# Changes at the interface of a nanobody against a peptidase inhibitor I36 family protein from *Nocardia mexicana*

## The target surface and the starting nanobody

The surface covered by the binder combines a strand edge with exposed backbone, a patch of aliphatic and aromatic side chains, and two acidic residues beside a polar loop. It belongs to a peptidase inhibitor I36 family protein from *Nocardia mexicana*; the chain used may be one domain of a longer protein.

Target sequence: MAVASAPVIAAAPAQAALECPYPNVCFYDDSGRRTGEFNDVTSEWQNIPPGAASHGARLAYNTRNDDVAYLRFEGGKQLCLPPGQVFDLSNGTLNGIRIAKSAKCE

Starting nanobody sequence: QVQLVESGGGLVQAEGSLRLSCLVSGDTKNVASEGWYRQAPGKQREFVARIMWDDSIKYADSVRGRFTISKDNSKKTLYLQMGSLQPEDTAVYYCRLLTIYMYWGQGTQVTVSS

Predicted structure:
């Protein structure tokens, strides 16, 4: 019976994993396309200036286990992105990152 | 496994209102944002509204002042209150949950007649 194929309604909703090879902190546009990655632990900010692919990124994913990522935005606001977490950055314009040797945001 | 089920779509007259619901089920942790997108025939899916992990809210310019996003964590439900609807708002509306995965519902049709 060729018409017996039911719609795959029970198929999970469409999903896409945010790809980010360990130990990177990765940035993405709103569709989930990766625009850049950082993995250096530094004492100074790593700038993401206008024109860089990750400037104003929409999403950030920290794959590290023991290091937080501080994110800096236009206007000077900062956020701390804990290990293993994804943040939606839509209310800011990302312009810097600093990965620190601390497993917890202070 | 996460599932999203939209409801509340339908046919409505211009200047009318609808309230969309998105029931979120499954094990949800580390939610970065929850939001609404829409896709009109022949167009790309576009952002409508979202609530971020810190409870801040963003709207597309085309819907600011007319649409209100909200959520009820006890009911695991995301809402979109749509007012002052116009024919240009006609689309399939999708909810999205963002974790390390982007989860999408199957969508609910909204049709605004003149």

Residues are numbered sequentially along each chain, so nanobody positions do not follow an antibody numbering scheme. The structures and the binding outcomes below were all computed from models, and none was measured.

On the target, the strand edge runs from A14 to L18. The apolar patch includes L59, Y61, V86 and F87, the acids are D30 and D88, and the polar loop contains S90 and N91. In the starting model, the CDR3 of the binder lay along the strand edge: I100, M102 and W104 made backbone-to-backbone hydrogen bonds with target L18, A16 and A14. Binder R50 and R96 formed salt bridges with D30 and D88. S33 in CDR1 hydrogen-bonded to D88, A32 touched V86 and F87, and CDR2 reached towards S90 and N91. Each variant below was compared with the template, meaning the best design at that point.

## S56Y

The S56Y change, in CDR2, was predicted to weaken binding, and the template was kept. S56 hydrogen-bonded to target N91. Y56 still lay against N91, but the hydrogen bond was gone. A small hydroxyl side chain probably suited this polar spot better than a bulky aromatic ring.

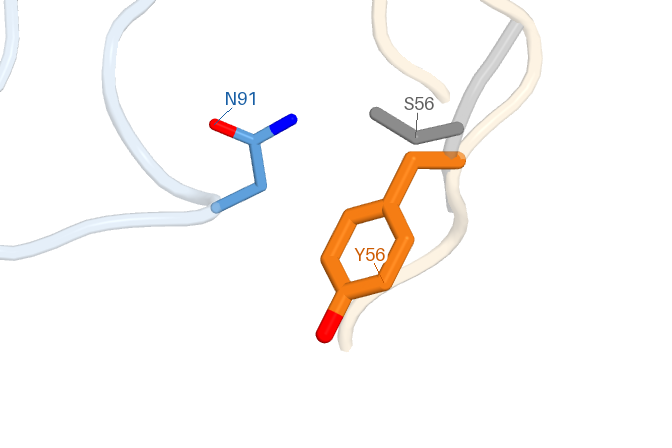
Close-up of S56Y with target residue N91; the old side chain is gray, the new one orange and the target's residues blue. Each close-up shows one of several predicted models, with close polar atoms joined by dashes; the text counts only contacts that most of the models share.

## S33G and Y101N

This variant paired S33G in CDR1 with Y101N in CDR3. Predicted affinity fell by a large margin, so neither change was carried forward. In the template, S33 hydrogen-bonded to target D88, while Y101 covered Q15 and A17. The model placed neither G33 nor N101 reliably. Glycine has no side chain to offer D88, and asparagine is smaller and more polar than tyrosine; either loss could have contributed, and the pair does not separate them.

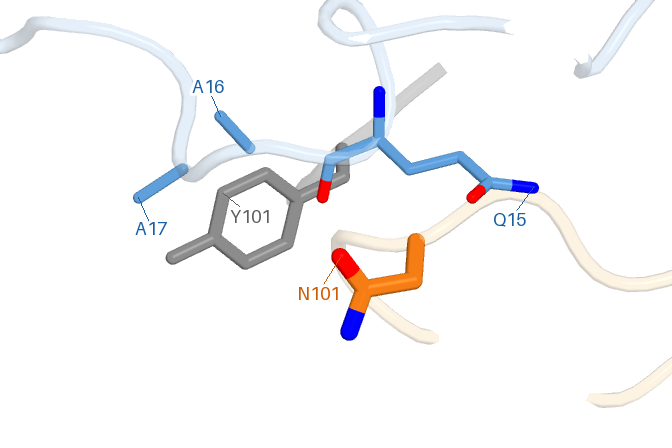
Close-up of Y101N with target residues Q15, A16 and A17.

## N30S and K58S

N30S in CDR1 was combined with K58S in CDR2. The modelled interface was essentially unchanged by the score, and the template stayed as it was. N30 had made only marginal contact with target Q85, and S30 made none that was stable. K58 had rested against S90, whereas S58 only grazed S90 and N91. The lysine contact therefore seemed to contribute little, although the two changes were tested together.

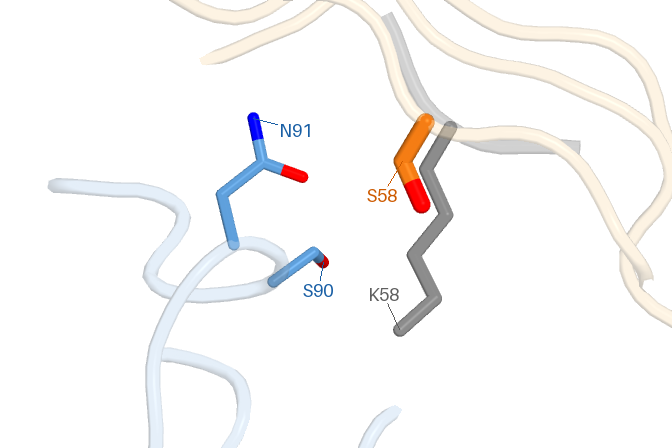
Close-up of K58S with target residues S90 and N91.

## A32P

Changing A32 in CDR1 to proline was predicted to weaken binding, and alanine was retained. Both residues contacted target V86 and F87, so the listed contacts do not account for the loss. Proline restricts the backbone, which may have disfavoured the loop shape needed here, but the model does not show this directly.

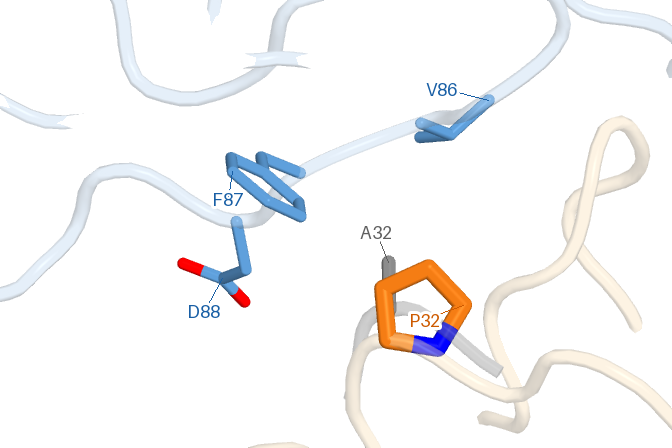
Close-up of A32P with target residues V86, F87 and D88.

## I100V and Y101L

Two neighbouring CDR3 residues changed here, I100V and Y101L. The variant was inferior to the template by the score and was not adopted. V100 kept the backbone hydrogen bond with target L18 and the contacts with Y61 and V86. L101 still touched A17 but no longer reached Q15, and M52, elsewhere in the binder, lost its contact with N91. The smaller reach of leucine is a plausible cause, though the contribution of I100V cannot be excluded.

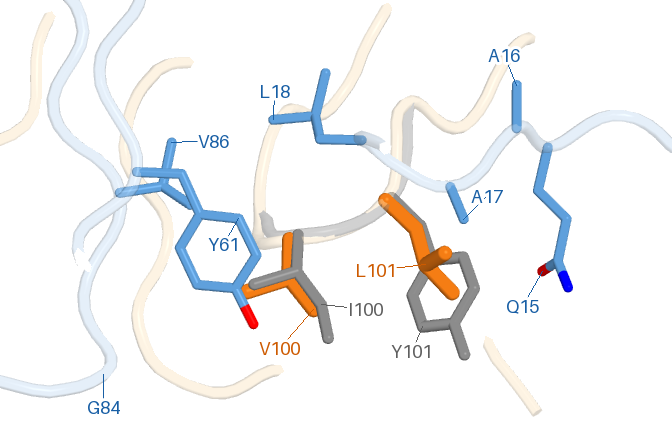
Close-up of I100V and Y101L with target residues Q15, A16, A17, L18, Y61, G84 and V86.

## S33F

S33F, tested alone in CDR1, produced a large predicted loss, and S33 was kept. The serine both touched target D88 and hydrogen-bonded to it. Phenylalanine cannot form that side-chain hydrogen bond, and its position could not be modelled with confidence. A large apolar ring next to an acid was probably a poor match.

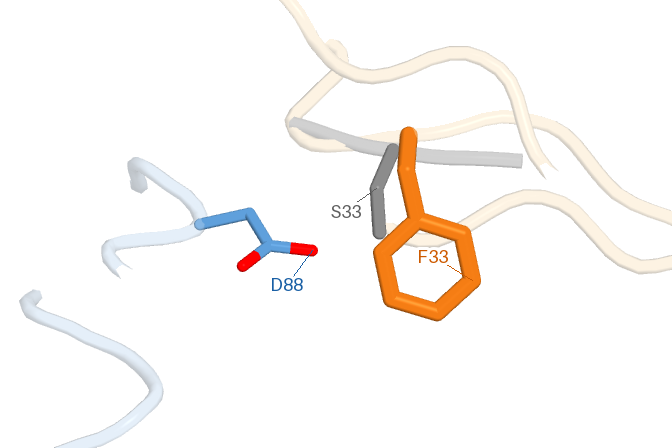
Close-up of S33F with target residue D88.

## I100T

Replacing I100 in CDR3 with threonine was predicted to strengthen binding, and T100 entered the template. The recorded contacts did not change: the residue kept its backbone hydrogen bond with target L18 and stayed against Y61 and V86. The contacts therefore do not explain the gain. Threonine is smaller and more polar than isoleucine, and the site evidently tolerated both properties in the model.

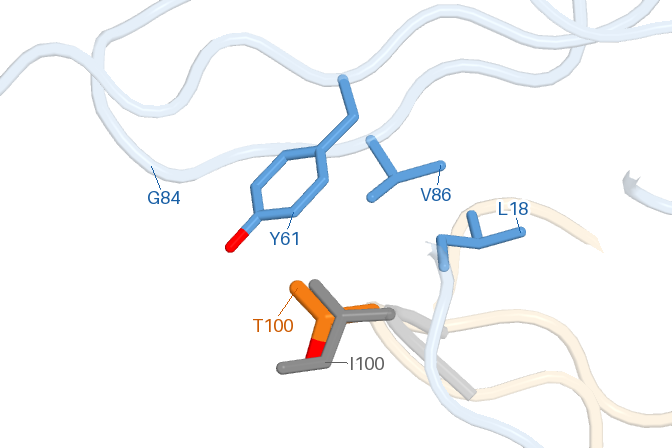
Close-up of I100T with target residues L18, Y61, G84 and V86.

## S33T and Y103T

With T100 in place, S33T in CDR1 was combined with Y103T in CDR3. The modelled interface deteriorated, and both original residues were retained. T33 still touched target D88 but lost the hydrogen bond that S33 had made. T103 gained a hydrogen bond to Q15 while keeping contact with it. Elsewhere, M52 lost its contact with S90, and R96 lost its salt bridge with D88. The new bond to Q15 evidently did not compensate for the weaker contacts around D88, but the separate effects of the two changes remain unknown.

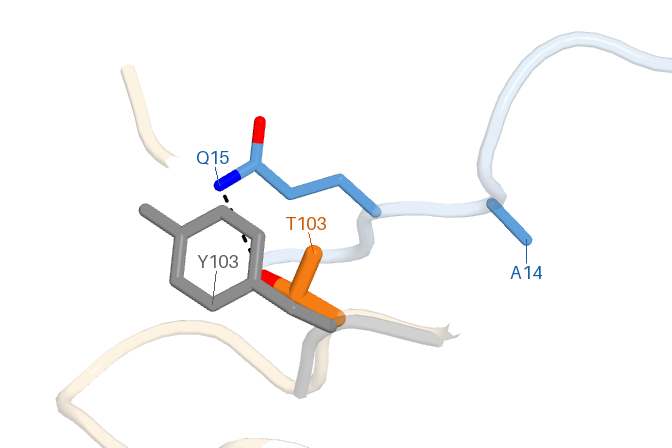
Close-up of Y103T with target residues A14 and Q15.

## M52I and K58N

This variant carried two CDR2 changes, M52I and K58N. It was superior to the template by the score, and both changes were carried forward. M52 had touched target D88 and S90; I52 touched D88 and N91. K58 had contacted S90 and hydrogen-bonded to its backbone, whereas N58 only skimmed S90 and N91. The gain came despite fewer contacts at position 58, so the more compact, branched isoleucine may have helped, but the pair does not show which change mattered.

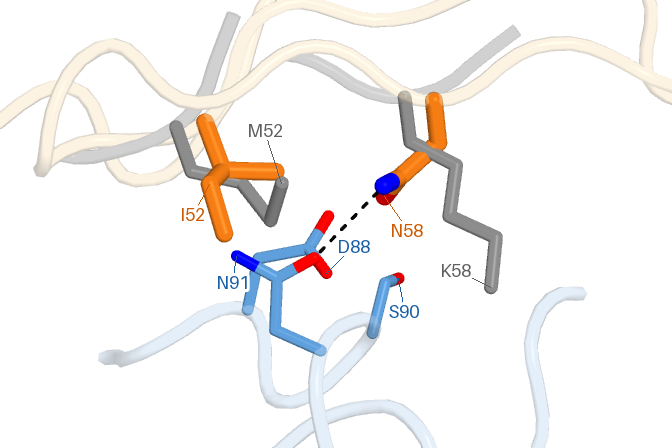
Close-up of M52I and K58N with target residues D88, S90 and N91.

## W53Q and M102I

W53Q in CDR2 and M102I in CDR3 were introduced together. Predicted affinity rose, and Q53 and I102 both joined the template. W53 had contacted target L79, F87 and D88 and hydrogen-bonded to the backbone of D88. Q53 gave up L79 but kept the other contacts and the hydrogen bond. At position 102, the backbone hydrogen bond with A16 was preserved while the side chain exchanged S31 for L18. L98 also gained a contact with D88. An apolar side chain against L18 is a reasonable match, yet the gain belongs to the pair and cannot be divided.

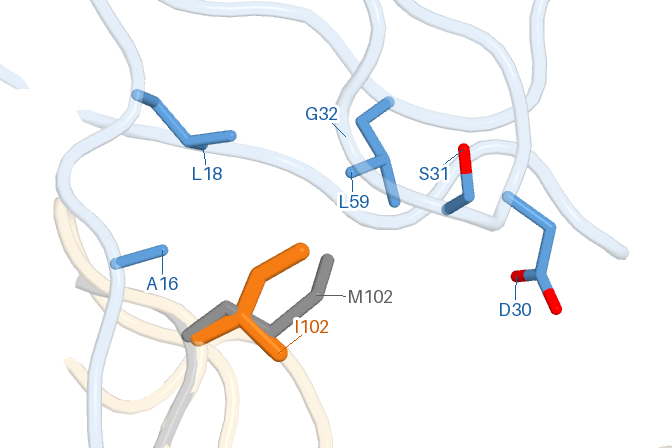
Close-up of M102I with target residues A16, L18, D30, S31, G32 and L59.

## K29R and E34I

K29R and E34I, both in CDR1, left predicted affinity about level, and neither was adopted. Positions 29 and 34 had no stable contact with the target before or after the changes. That fits the neutral result: R29 kept the positive charge of lysine, and although I34 removed a negative charge, it did so away from the modelled contacts.

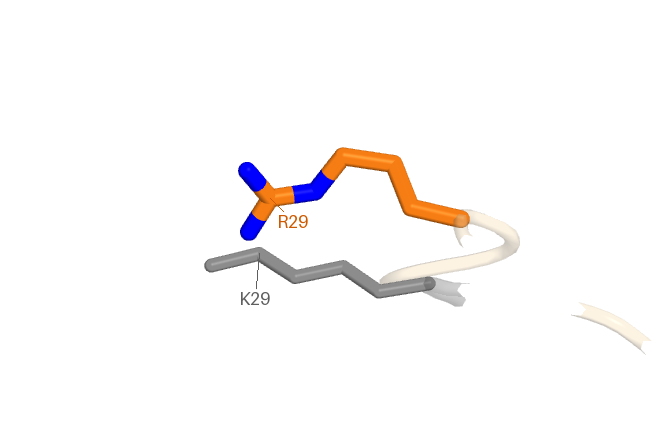
Close-up of K29R, with no target residue near enough to be drawn.

## I52M and T100V

This variant restored methionine at position 52 in CDR2 through I52M and placed valine at position 100 in CDR3 through T100V. It was predicted to bind less well than the template, which kept I52 and T100. M52 touched target D88, S90 and N91, one residue more than I52. V100 preserved the backbone hydrogen bond with L18 and the contacts with Y61 and V86. Contacts alone therefore do not explain the loss. Valine and threonine are similar in size, so the threonine hydroxyl may have value, but the I52M change could equally be responsible.

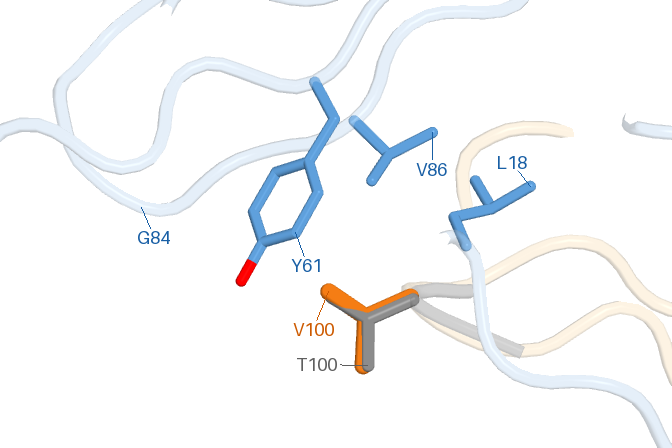
Close-up of T100V with target residues L18, Y61, G84 and V86.

## A32L

Enlarging A32 in CDR1 to leucine caused a large predicted loss, and A32 stayed in the template. L32 kept contact with target V86 but lost F87. The effects spread into CDR2: Q53 lost its contact with F87 and its hydrogen bond to the backbone of D88, and N58 lost a hydrogen bond to N91. D54 gained one to N91, without restoring the score. Leucine was probably too large for this close contact and disturbed its surroundings.

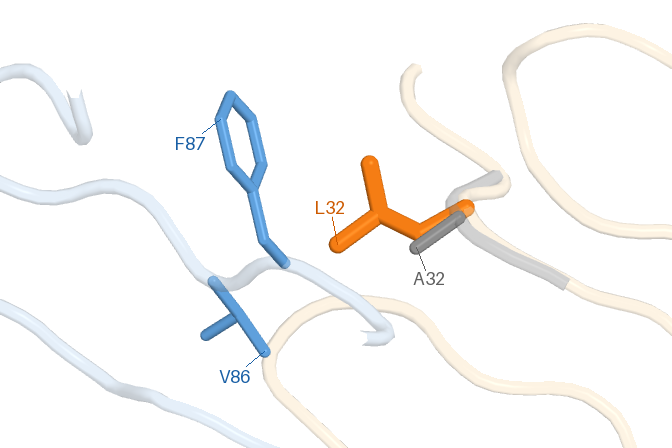
Close-up of A32L with target residues V86 and F87, the old binder being laid onto the new pose.

## I102F

I102F in CDR3 was predicted to weaken binding, leaving I102 in the template. The backbone hydrogen bond with target A16 survived. F102 touched L18, S31, G32 and L59, whereas I102 had touched only L18, but L98 lost its contact with D88. More contact did not mean a better score. The bulk of the ring may have cost more than its added contacts returned.

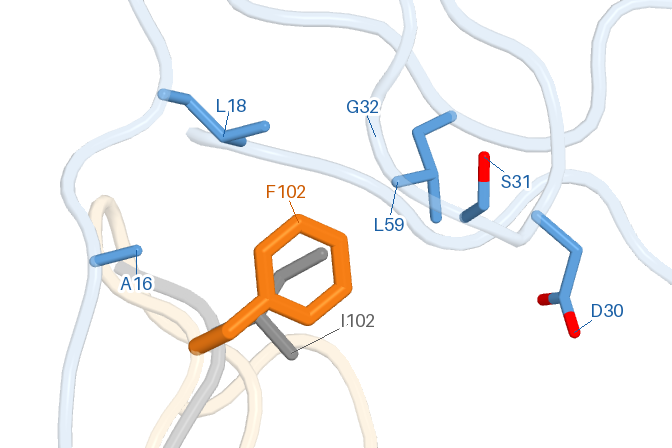
Close-up of I102F with target residues A16, L18, D30, S31, G32 and L59.

## L98I

The conservative L98I change in CDR3 made no clear difference to the predicted outcome, and L98 was retained. Leucine had touched target L59, V86 and D88; isoleucine kept only L59. Since both side chains are aliphatic and similar in size, contact with L59 may be the more important part, though the model does not prove it.

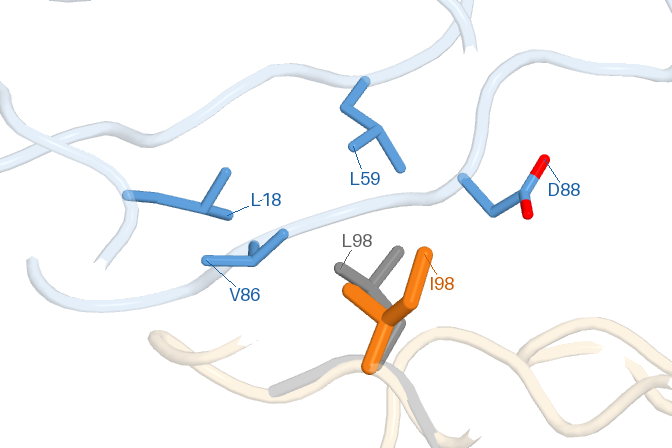
Close-up of L98I with target residues L18, L59, V86 and D88.

## S33W and Y103F

S33W in CDR1 was joined with Y103F in CDR3. The modelled interface deteriorated sharply, and the template was unchanged. W33 still lay against target D88 but no longer hydrogen-bonded to it. F103 kept the contact with Q15. Y37 lost its hydrogen bond to D30, and R50 lost both its salt bridge with D30 and its contact with S90; L98 gained a contact with L18. The bulk of tryptophan is the likelier source of this disruption, since S33F alone also scored far worse, but Y103F was not tested separately.

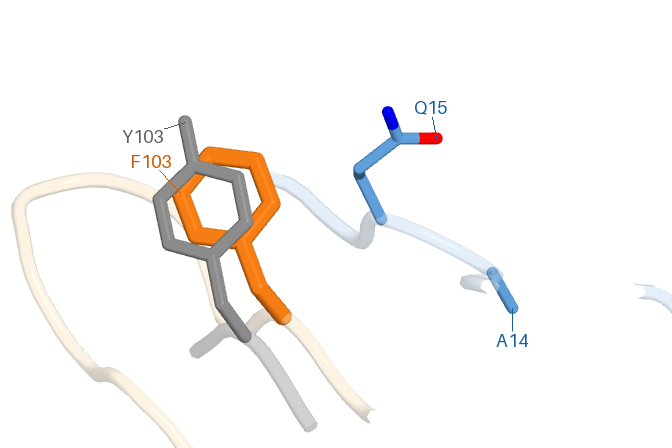
Close-up of Y103F with target residues A14 and Q15.

## R50S

R50S in CDR2 scored about the same as the template, and R50 was kept. The arginine had formed salt bridges with target D30 and D88 and had contacted and hydrogen-bonded to S90. S50 made no stable contact. Such a neutral outcome is surprising from the contacts alone. The arginine also sat near the like-charged target R58, and that repulsion may have offset part of its benefit.

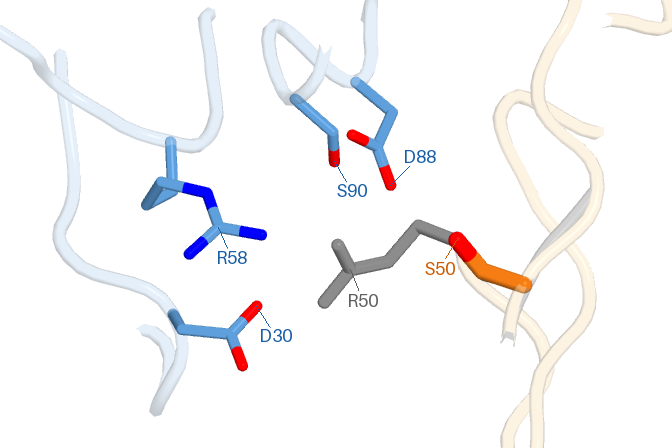
Close-up of R50S with target residues D30, R58, D88 and S90.

## L98R and Y103E

Two CDR3 changes, L98R and Y103E, together gave a large predicted loss, and neither was kept. R98 hydrogen-bonded to the backbone of target A16 and touched L18 and L59, but it no longer contacted V86 or D88. E103 made only slight contact with Q15. The whole binder shifted: N30 gained contacts around G84, Q85 and V86, while S33 lost its hydrogen bond to D88, Y37 lost its bond to D30, and R50 lost its salt bridge with D30. Charged side chains probably suited these positions poorly, although their separate costs are unresolved.

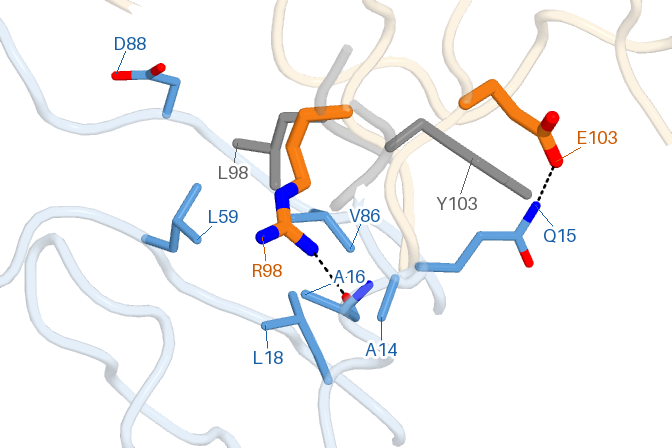
Close-up of L98R and Y103E with target residues A14, Q15, A16, L18, L59, V86 and D88.

## The best design

The best design carried five changes from the start: M52I, W53Q, K58N, I100T and M102I. Its predicted affinity was far above that of the starting nanobody.

Final nanobody sequence: QVQLVESGGGLVQAEGSLRLSCLVSGDTKNVASEGWYRQAPGKQREFVARIIQDDSINYADSVRGRFTISKDNSKKTLYLQMGSLQPEDTAVYYCRLLTTYIYWGQGTQVTVSS

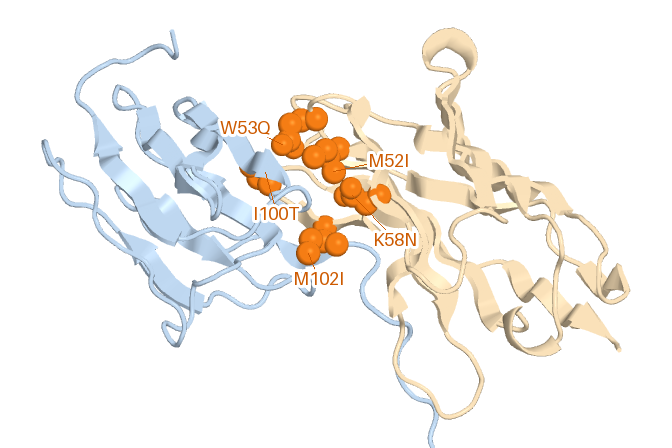
The whole final complex, with the target in pale blue, the binder in pale orange and the side chains that differ from the start as orange spheres.

## What this target wants from a binder

The predictions favored a CDR3 that paired its backbone with target A14, A16 and L18 through positions 104, 102 and 100. That pairing alone was not enough, because several weaker variants preserved it. At position 100, threonine scored better than isoleucine; valine appeared only in losing pairs, so its own effect is uncertain. At 102, isoleucine arrived in a winning pair and phenylalanine then scored worse, which favors a mid-sized aliphatic side chain. At 98, leucine and isoleucine were equivalent, while arginine appeared only in a pair that lost heavily.

Next to D88, the predictions favored serine at position 33. Phenylalanine alone was much worse, and glycine, threonine and tryptophan all appeared in losing pairs. Position 32 favored small, flexible alanine over proline or leucine.

In CDR2, serine at 56 was favored over tyrosine beside N91. Isoleucine at 52 with asparagine at 58, and glutamine at 53 with isoleucine at 102, were favored as pairs, so their individual values remain open. Arginine at 50 appeared replaceable by serine despite its salt bridges.

Tyrosine at 101 and 103 remained the cautious choice near Q15, since every alternative was tested only within a losing pair. Overall, the predictions advise against bulk at positions 32 and 33, and against judging a change by its number of contacts alone.